Mutating a minibinder against an FeS cluster biogenesis protein

The starting design is an 82-residue helical minibinder that meets its target, an FeS cluster biogenesis domain-containing protein from Marinococcus, mainly through helix 3. Binding effects are predicted by a model, as are the structures, and experiments might disagree.

Target: MQIHVTDRAAEAIRGLGDNQTMTIAYEFTGGCQGLQEFQLHASPGTTPEVRAADEDTLHLIEPAPVLDYHPTLKWLLKNKNQTIANNIHLYEHTEA

Starting design: SSMLSYDQIADIGIDIIKSKKISKKQVRNLLYLMRKQGDVILSLELIYDRVEEKMKDPKKGVKVFKKVVKIVNELMAEEANQ

The binder's Asp39, in a loop, hydrogen-bonds to the target's Thr83. Along helix 3, Ile41 rests against target Thr83 and Asn86, Leu44 against Leu73, and Tyr48 against His70 and Pro71. Binder Glu45 forms salt bridges with Arg8 and Lys78, touches Leu76 and lies near the like-charged Asp68. From helix 4, Phe65 meets target Thr72 and Val69 meets Leu73. Each step mutates the incumbent, the best design so far, and is compared with it.

What does asparagine in place of Leu42, in helix 3, do? Predicted binding is much weaker, and the binder cannot be placed reliably. Leu42 only grazes the target's Thr83, so its contacts do not explain the loss.

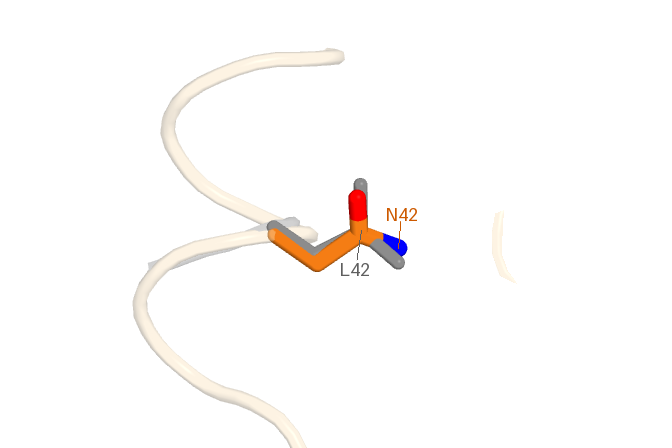
Asparagine in place of Leu42, overlaid on the earlier pose, with old side chains gray, new ones orange and target residues blue, though none is near enough to draw here. Dashes in these pictures mark polar contacts in a single prediction; only those that persist from model to model count as bonds in the text.

How does methionine in place of Glu45 fare? Predicted affinity falls sharply, and the pose becomes uncertain. Uncharged methionine cannot form the salt bridges with target Arg8 and Lys78, a likely cause.

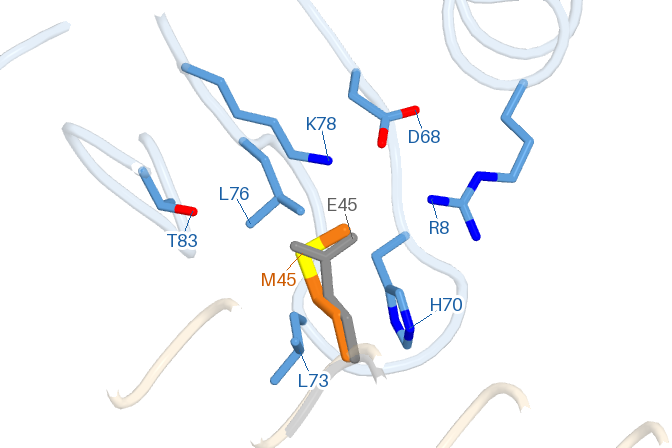
Methionine in place of Glu45, overlaid on the earlier pose near target Arg8, Asp68 and Lys78.

What about isoleucine in place of Leu44? The variant is predicted to bind far more weakly, with no dependable pose. Isoleucine is just as hydrophobic but branches nearer the backbone, which may spoil the fit against target Leu73.

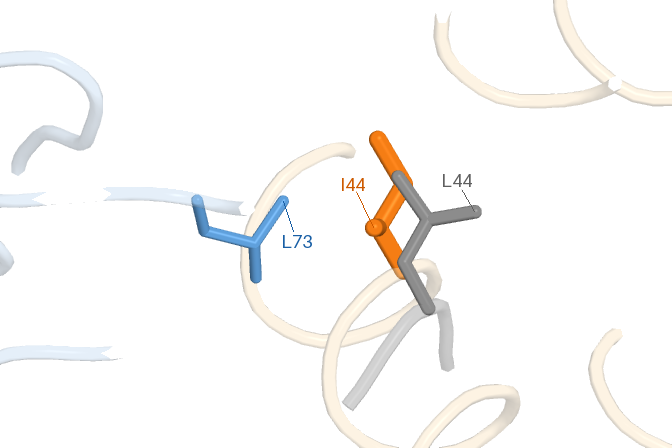
Isoleucine in place of Leu44, beside target Leu73.

What follows from leucine in place of Glu45 and arginine in place of Lys66, in helix 4? Predicted binding is far weaker, and no clear pose emerges. Lys66 only brushes target Thr72, so losing Glu45's salt bridges is the likelier cause, though neither mutation is isolated.

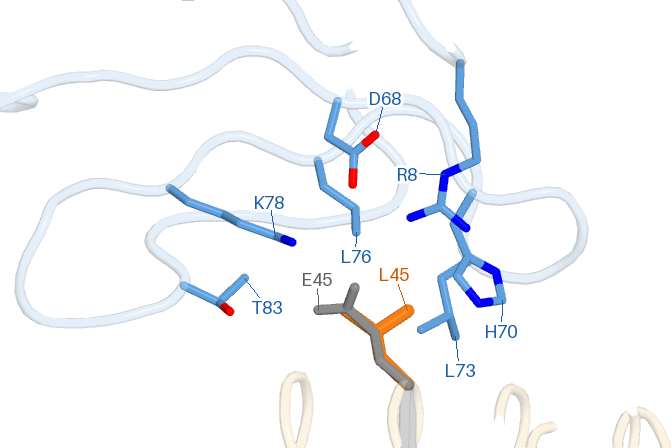
Leucine in place of Glu45, overlaid on the earlier pose near target Arg8, Leu76 and Lys78.

How do valine in place of Glu45 and leucine in place of Phe65 perform? Predicted affinity falls steeply, leaving the placement in doubt. The pair removes both the charge facing target Arg8 and Lys78 and the ring against Thr72; either could matter.

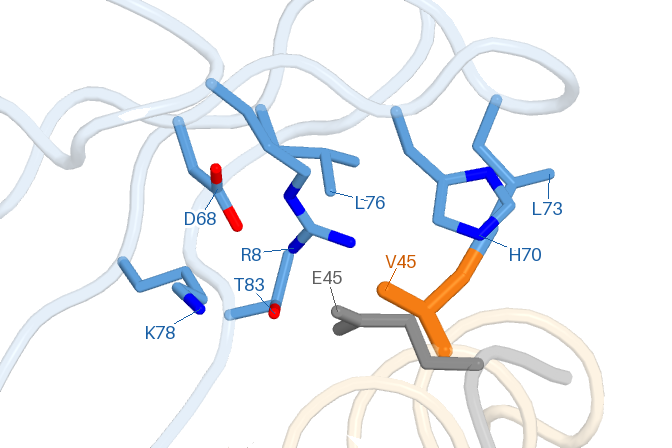
Valine in place of Glu45, near target Arg8, Leu76 and Lys78.

What happens with leucine in place of Tyr48? Predicted binding is much weaker, and the pose is unreliable. Tyrosine's flat ring lies against target His70 and Pro71, a surface that leucine probably cannot cover as well.

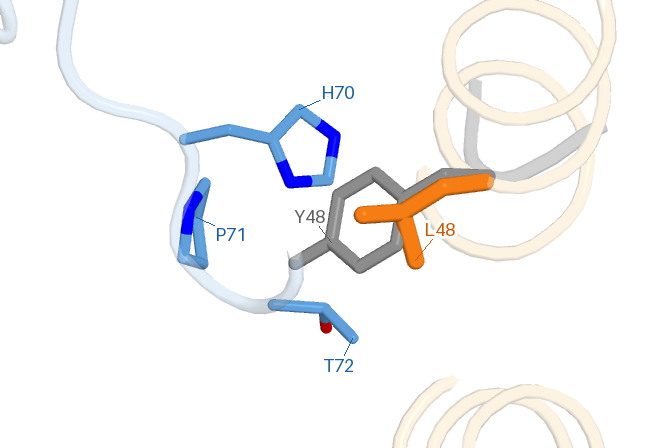
Leucine in place of Tyr48, overlaid on the earlier pose beside target His70 and Pro71.

And with methionine in place of Leu42 plus tryptophan in place of Tyr48? This design is predicted to bind much more weakly and has no settled pose. Tryptophan may be too bulky against target His70 and Pro71, but position 42, despite its faint contact, has already proved sensitive.

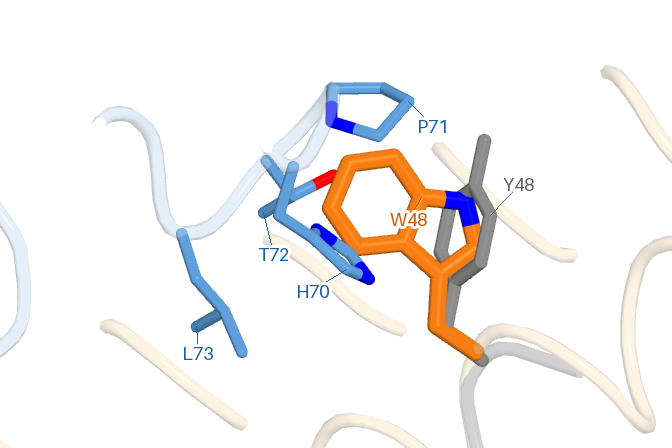
Tryptophan in place of Tyr48, overlaid on the earlier pose beside target His70 and Pro71.

What is the effect of aspartate in place of Lys66? Predicted binding is stronger, and this becomes the incumbent. Where lysine hardly reaches the target's Thr72, aspartate hydrogen-bonds to it. The bond, the reversed charge or both may help.

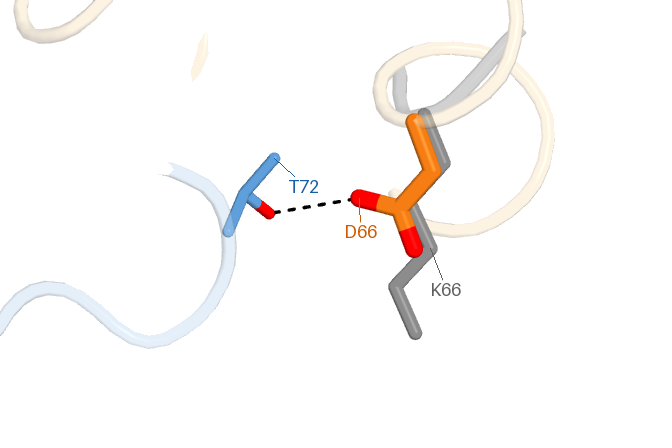
Aspartate in place of Lys66, beside target Thr72.

What comes of methionine in place of Leu42, histidine in place of Leu44, aspartate in place of Glu45 and methionine in place of Phe65? Predicted affinity falls a long way, with no trustworthy pose. Aspartate keeps the charge but may be too short to reach target Lys78, while packing against Leu73 and Thr72 could also suffer. The four effects cannot be separated.

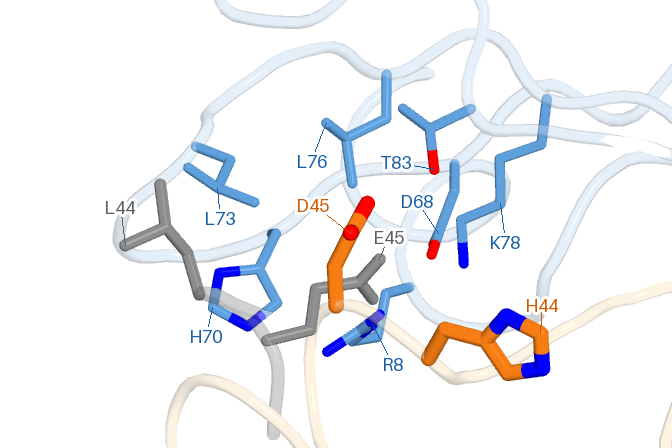
Aspartate in place of Glu45 and histidine in place of Leu44, near target Leu73 and Lys78.

How do arginine in place of Glu45 and valine in place of Phe65 fare? Predicted binding is far weaker, and the placement is uncertain. Arginine could pair with target Asp68, but would face the positive Lys78 without glutamate's salt bridge. Valine also offers Thr72 less surface, so the cause may be shared.

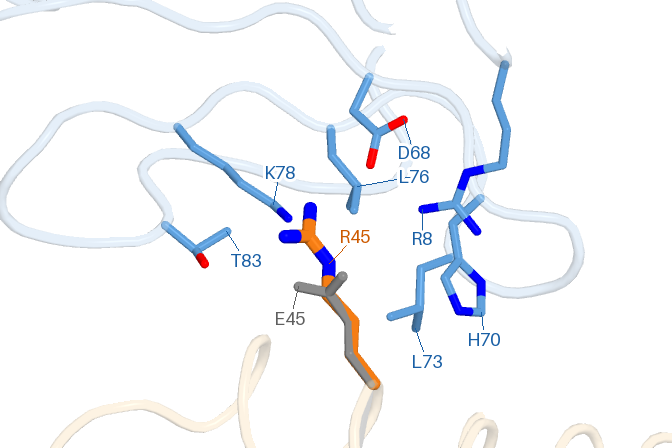
Arginine in place of Glu45, overlaid on the earlier pose near target Arg8, Asp68 and Lys78.

What does glutamate in place of Asp66 do? The variant is predicted to bind more tightly and takes over as incumbent. The hydrogen bond to target Thr72 fades to a glancing contact, while binder Glu45 gains packing on His70 and Val69 loses a contact with Thr72. Since both acids improve on lysine, charge may count for more than that bond.

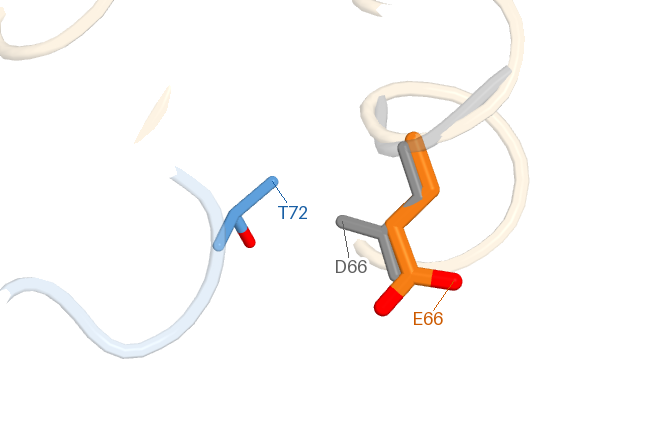
Glutamate in place of Asp66, beside target Thr72.

What about glycine in place of Asp39, in the loop before helix 3? Predicted affinity falls sharply. Aspartate hydrogen-bonds to target Thr83, including its backbone, whereas glycine keeps no lasting contact, which suggests a lost anchor. Binder Val69 regains Thr72, and Glu45 leaves His70.

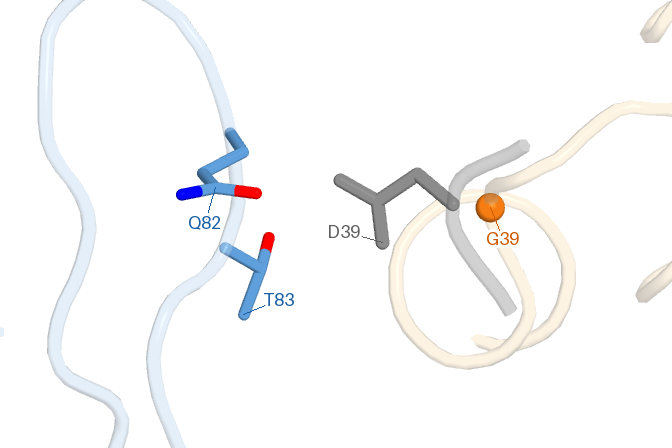
Glycine in place of Asp39, near target Gln82 and Thr83.

What results from serine in place of Ile41, glutamate in place of Leu42, phenylalanine in place of Glu45 and histidine in place of Tyr48? Predicted binding is much weaker, with no credible pose. The salt bridge to target Lys78 becomes impossible, and smaller side chains replace those against Thr83, Asn86, His70 and Pro71. No single mutation can be blamed.

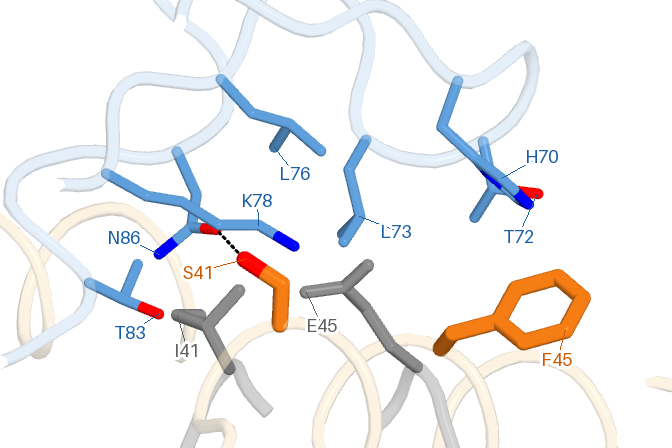
Phenylalanine in place of Glu45 and serine in place of Ile41, near target Lys78, Thr83 and Asn86.

How does asparagine in place of Asp39 perform? It is predicted to bind far more weakly. Despite its similar size, asparagine loses the hydrogen bonds and only skims target Thr83, while binder Glu45 slips off His70. Together with glycine, this suggests the site needs a carboxylate, whose two oxygens both accept hydrogen bonds.

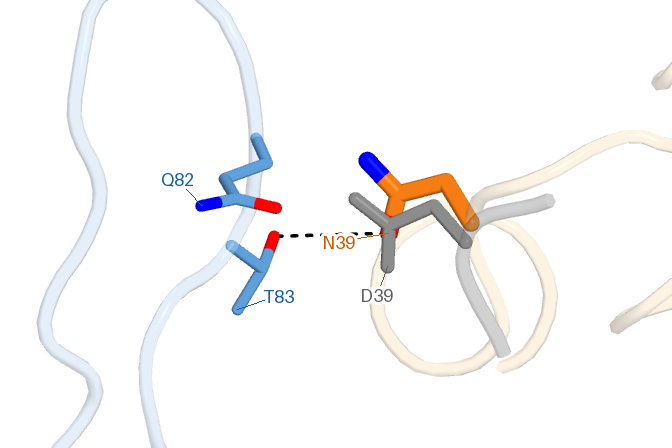
Asparagine in place of Asp39, near target Gln82 and Thr83.

What happens with glutamate in place of Lys20, in a loop, and leucine in place of Glu52, in helix 3? Predicted affinity rises, and both mutations join the incumbent. Neither position keeps a contact with the target before or after, so contacts do not explain the gain.

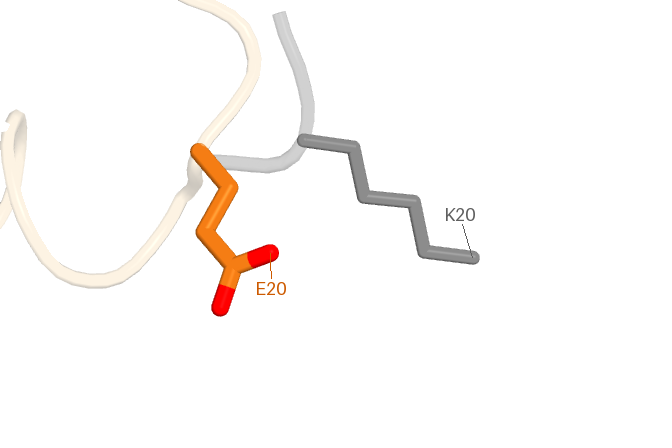
Glutamate in place of Lys20, with no target residue near enough to draw.

What follows from proline in place of Ser2 (loop), arginine in place of Gln37 (helix 2), alanine in place of Ser43 (helix 3) and leucine in place of Val64 (helix 4)? Predicted binding is stronger, and all four are kept. None has a lasting target contact, old or new. Alanine and leucine favor helices more than the residues they replace and may steady the fold, but no mutation is isolated.

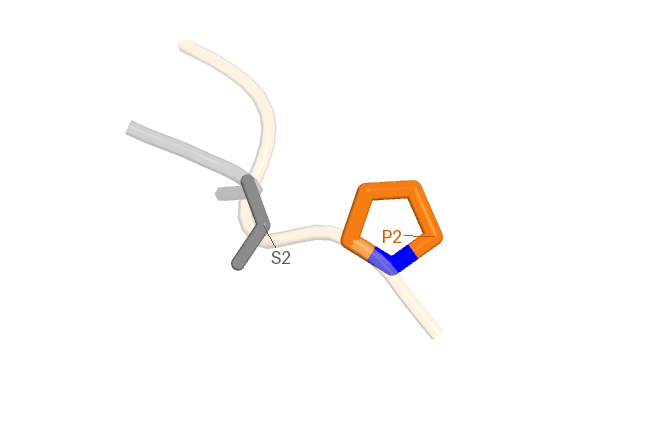
Proline in place of Ser2, with the old binder overlaid on the new pose and no target residue near enough to draw.

How do valine in place of Ile41 and methionine in place of Glu45 fare? Predicted affinity falls heavily. Valine still meets target Thr83 and Asn86, and methionine lies against His70 and Leu76, but the salt bridges to Arg8 and Lys78 are gone. Binder Asp39 also loses packing on Thr83, while Val69 picks up Thr72. The earlier result for methionine alone points to the missing charge.

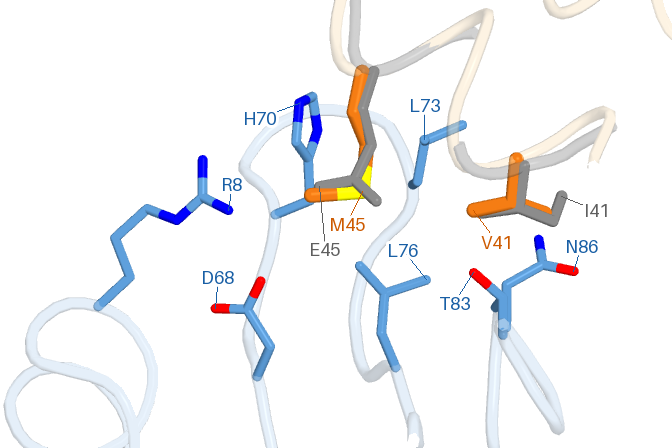
Methionine in place of Glu45 and valine in place of Ile41, near target Arg8, His70, Thr83 and Asn86.

What comes of lysine in place of Ile41, alanine in place of Leu42, tryptophan in place of Leu44 and alanine in place of Glu66? The design is predicted to bind much more weakly, and its pose is unresolved. Lysine puts a charge where isoleucine fits against target Thr83 and Asn86, and tryptophan may crowd Leu73, though either alanine could contribute.

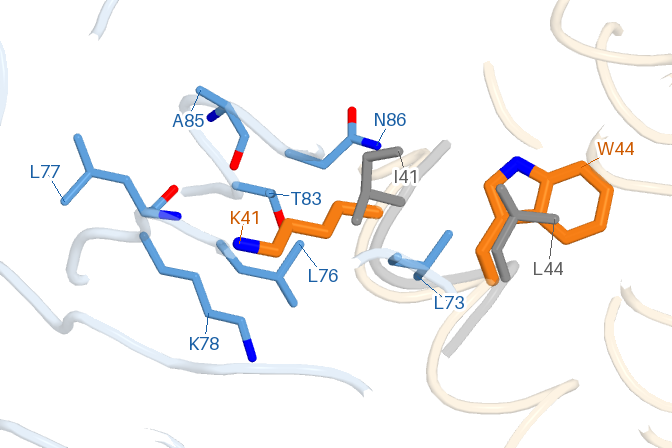
Lysine in place of Ile41 and tryptophan in place of Leu44, overlaid on the earlier pose near target Leu73, Thr83 and Asn86.

The best design overall carries Pro2, Glu20, Arg37, Ala43, Leu52, Leu64 and Glu66. It is predicted to bind far more tightly than the start, with a confidently modelled interface.

Final design: SPMLSYDQIADIGIDIIKSEKISKKQVRNLLYLMRKRGDVILALELIYDRVLEKMKDPKKGVKLFEKVVKIVNELMAEEANQ

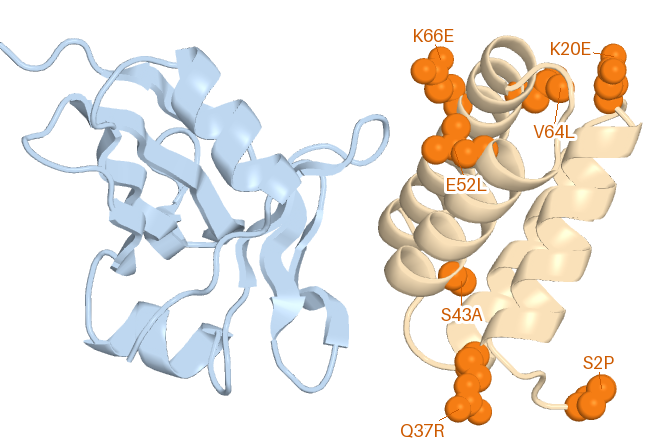
The final complex, with the target pale blue, the binder pale orange and the side chains that differ from the start as orange spheres.

For this target, the predictions favor two acidic anchors on the binder: Asp39, hydrogen-bonding to target Thr83, and Glu45, pairing with Arg8 and Lys78. They also favor Leu44 against Leu73, the ring of Tyr48 against His70 and Pro71, and Leu42 despite its slight contact. Binder Ile41, Phe65 and Val69 complete the hydrophobic packing, though none is tested alone. At the edge, position 66 does better with an acid, especially glutamate, than with lysine.

The predictions argue against removing either anchor's charge or reshaping the packing side chains, even by swaps as mild as aspartate to asparagine or leucine to isoleucine. The predicted gains come from the rim of the interface and beyond it.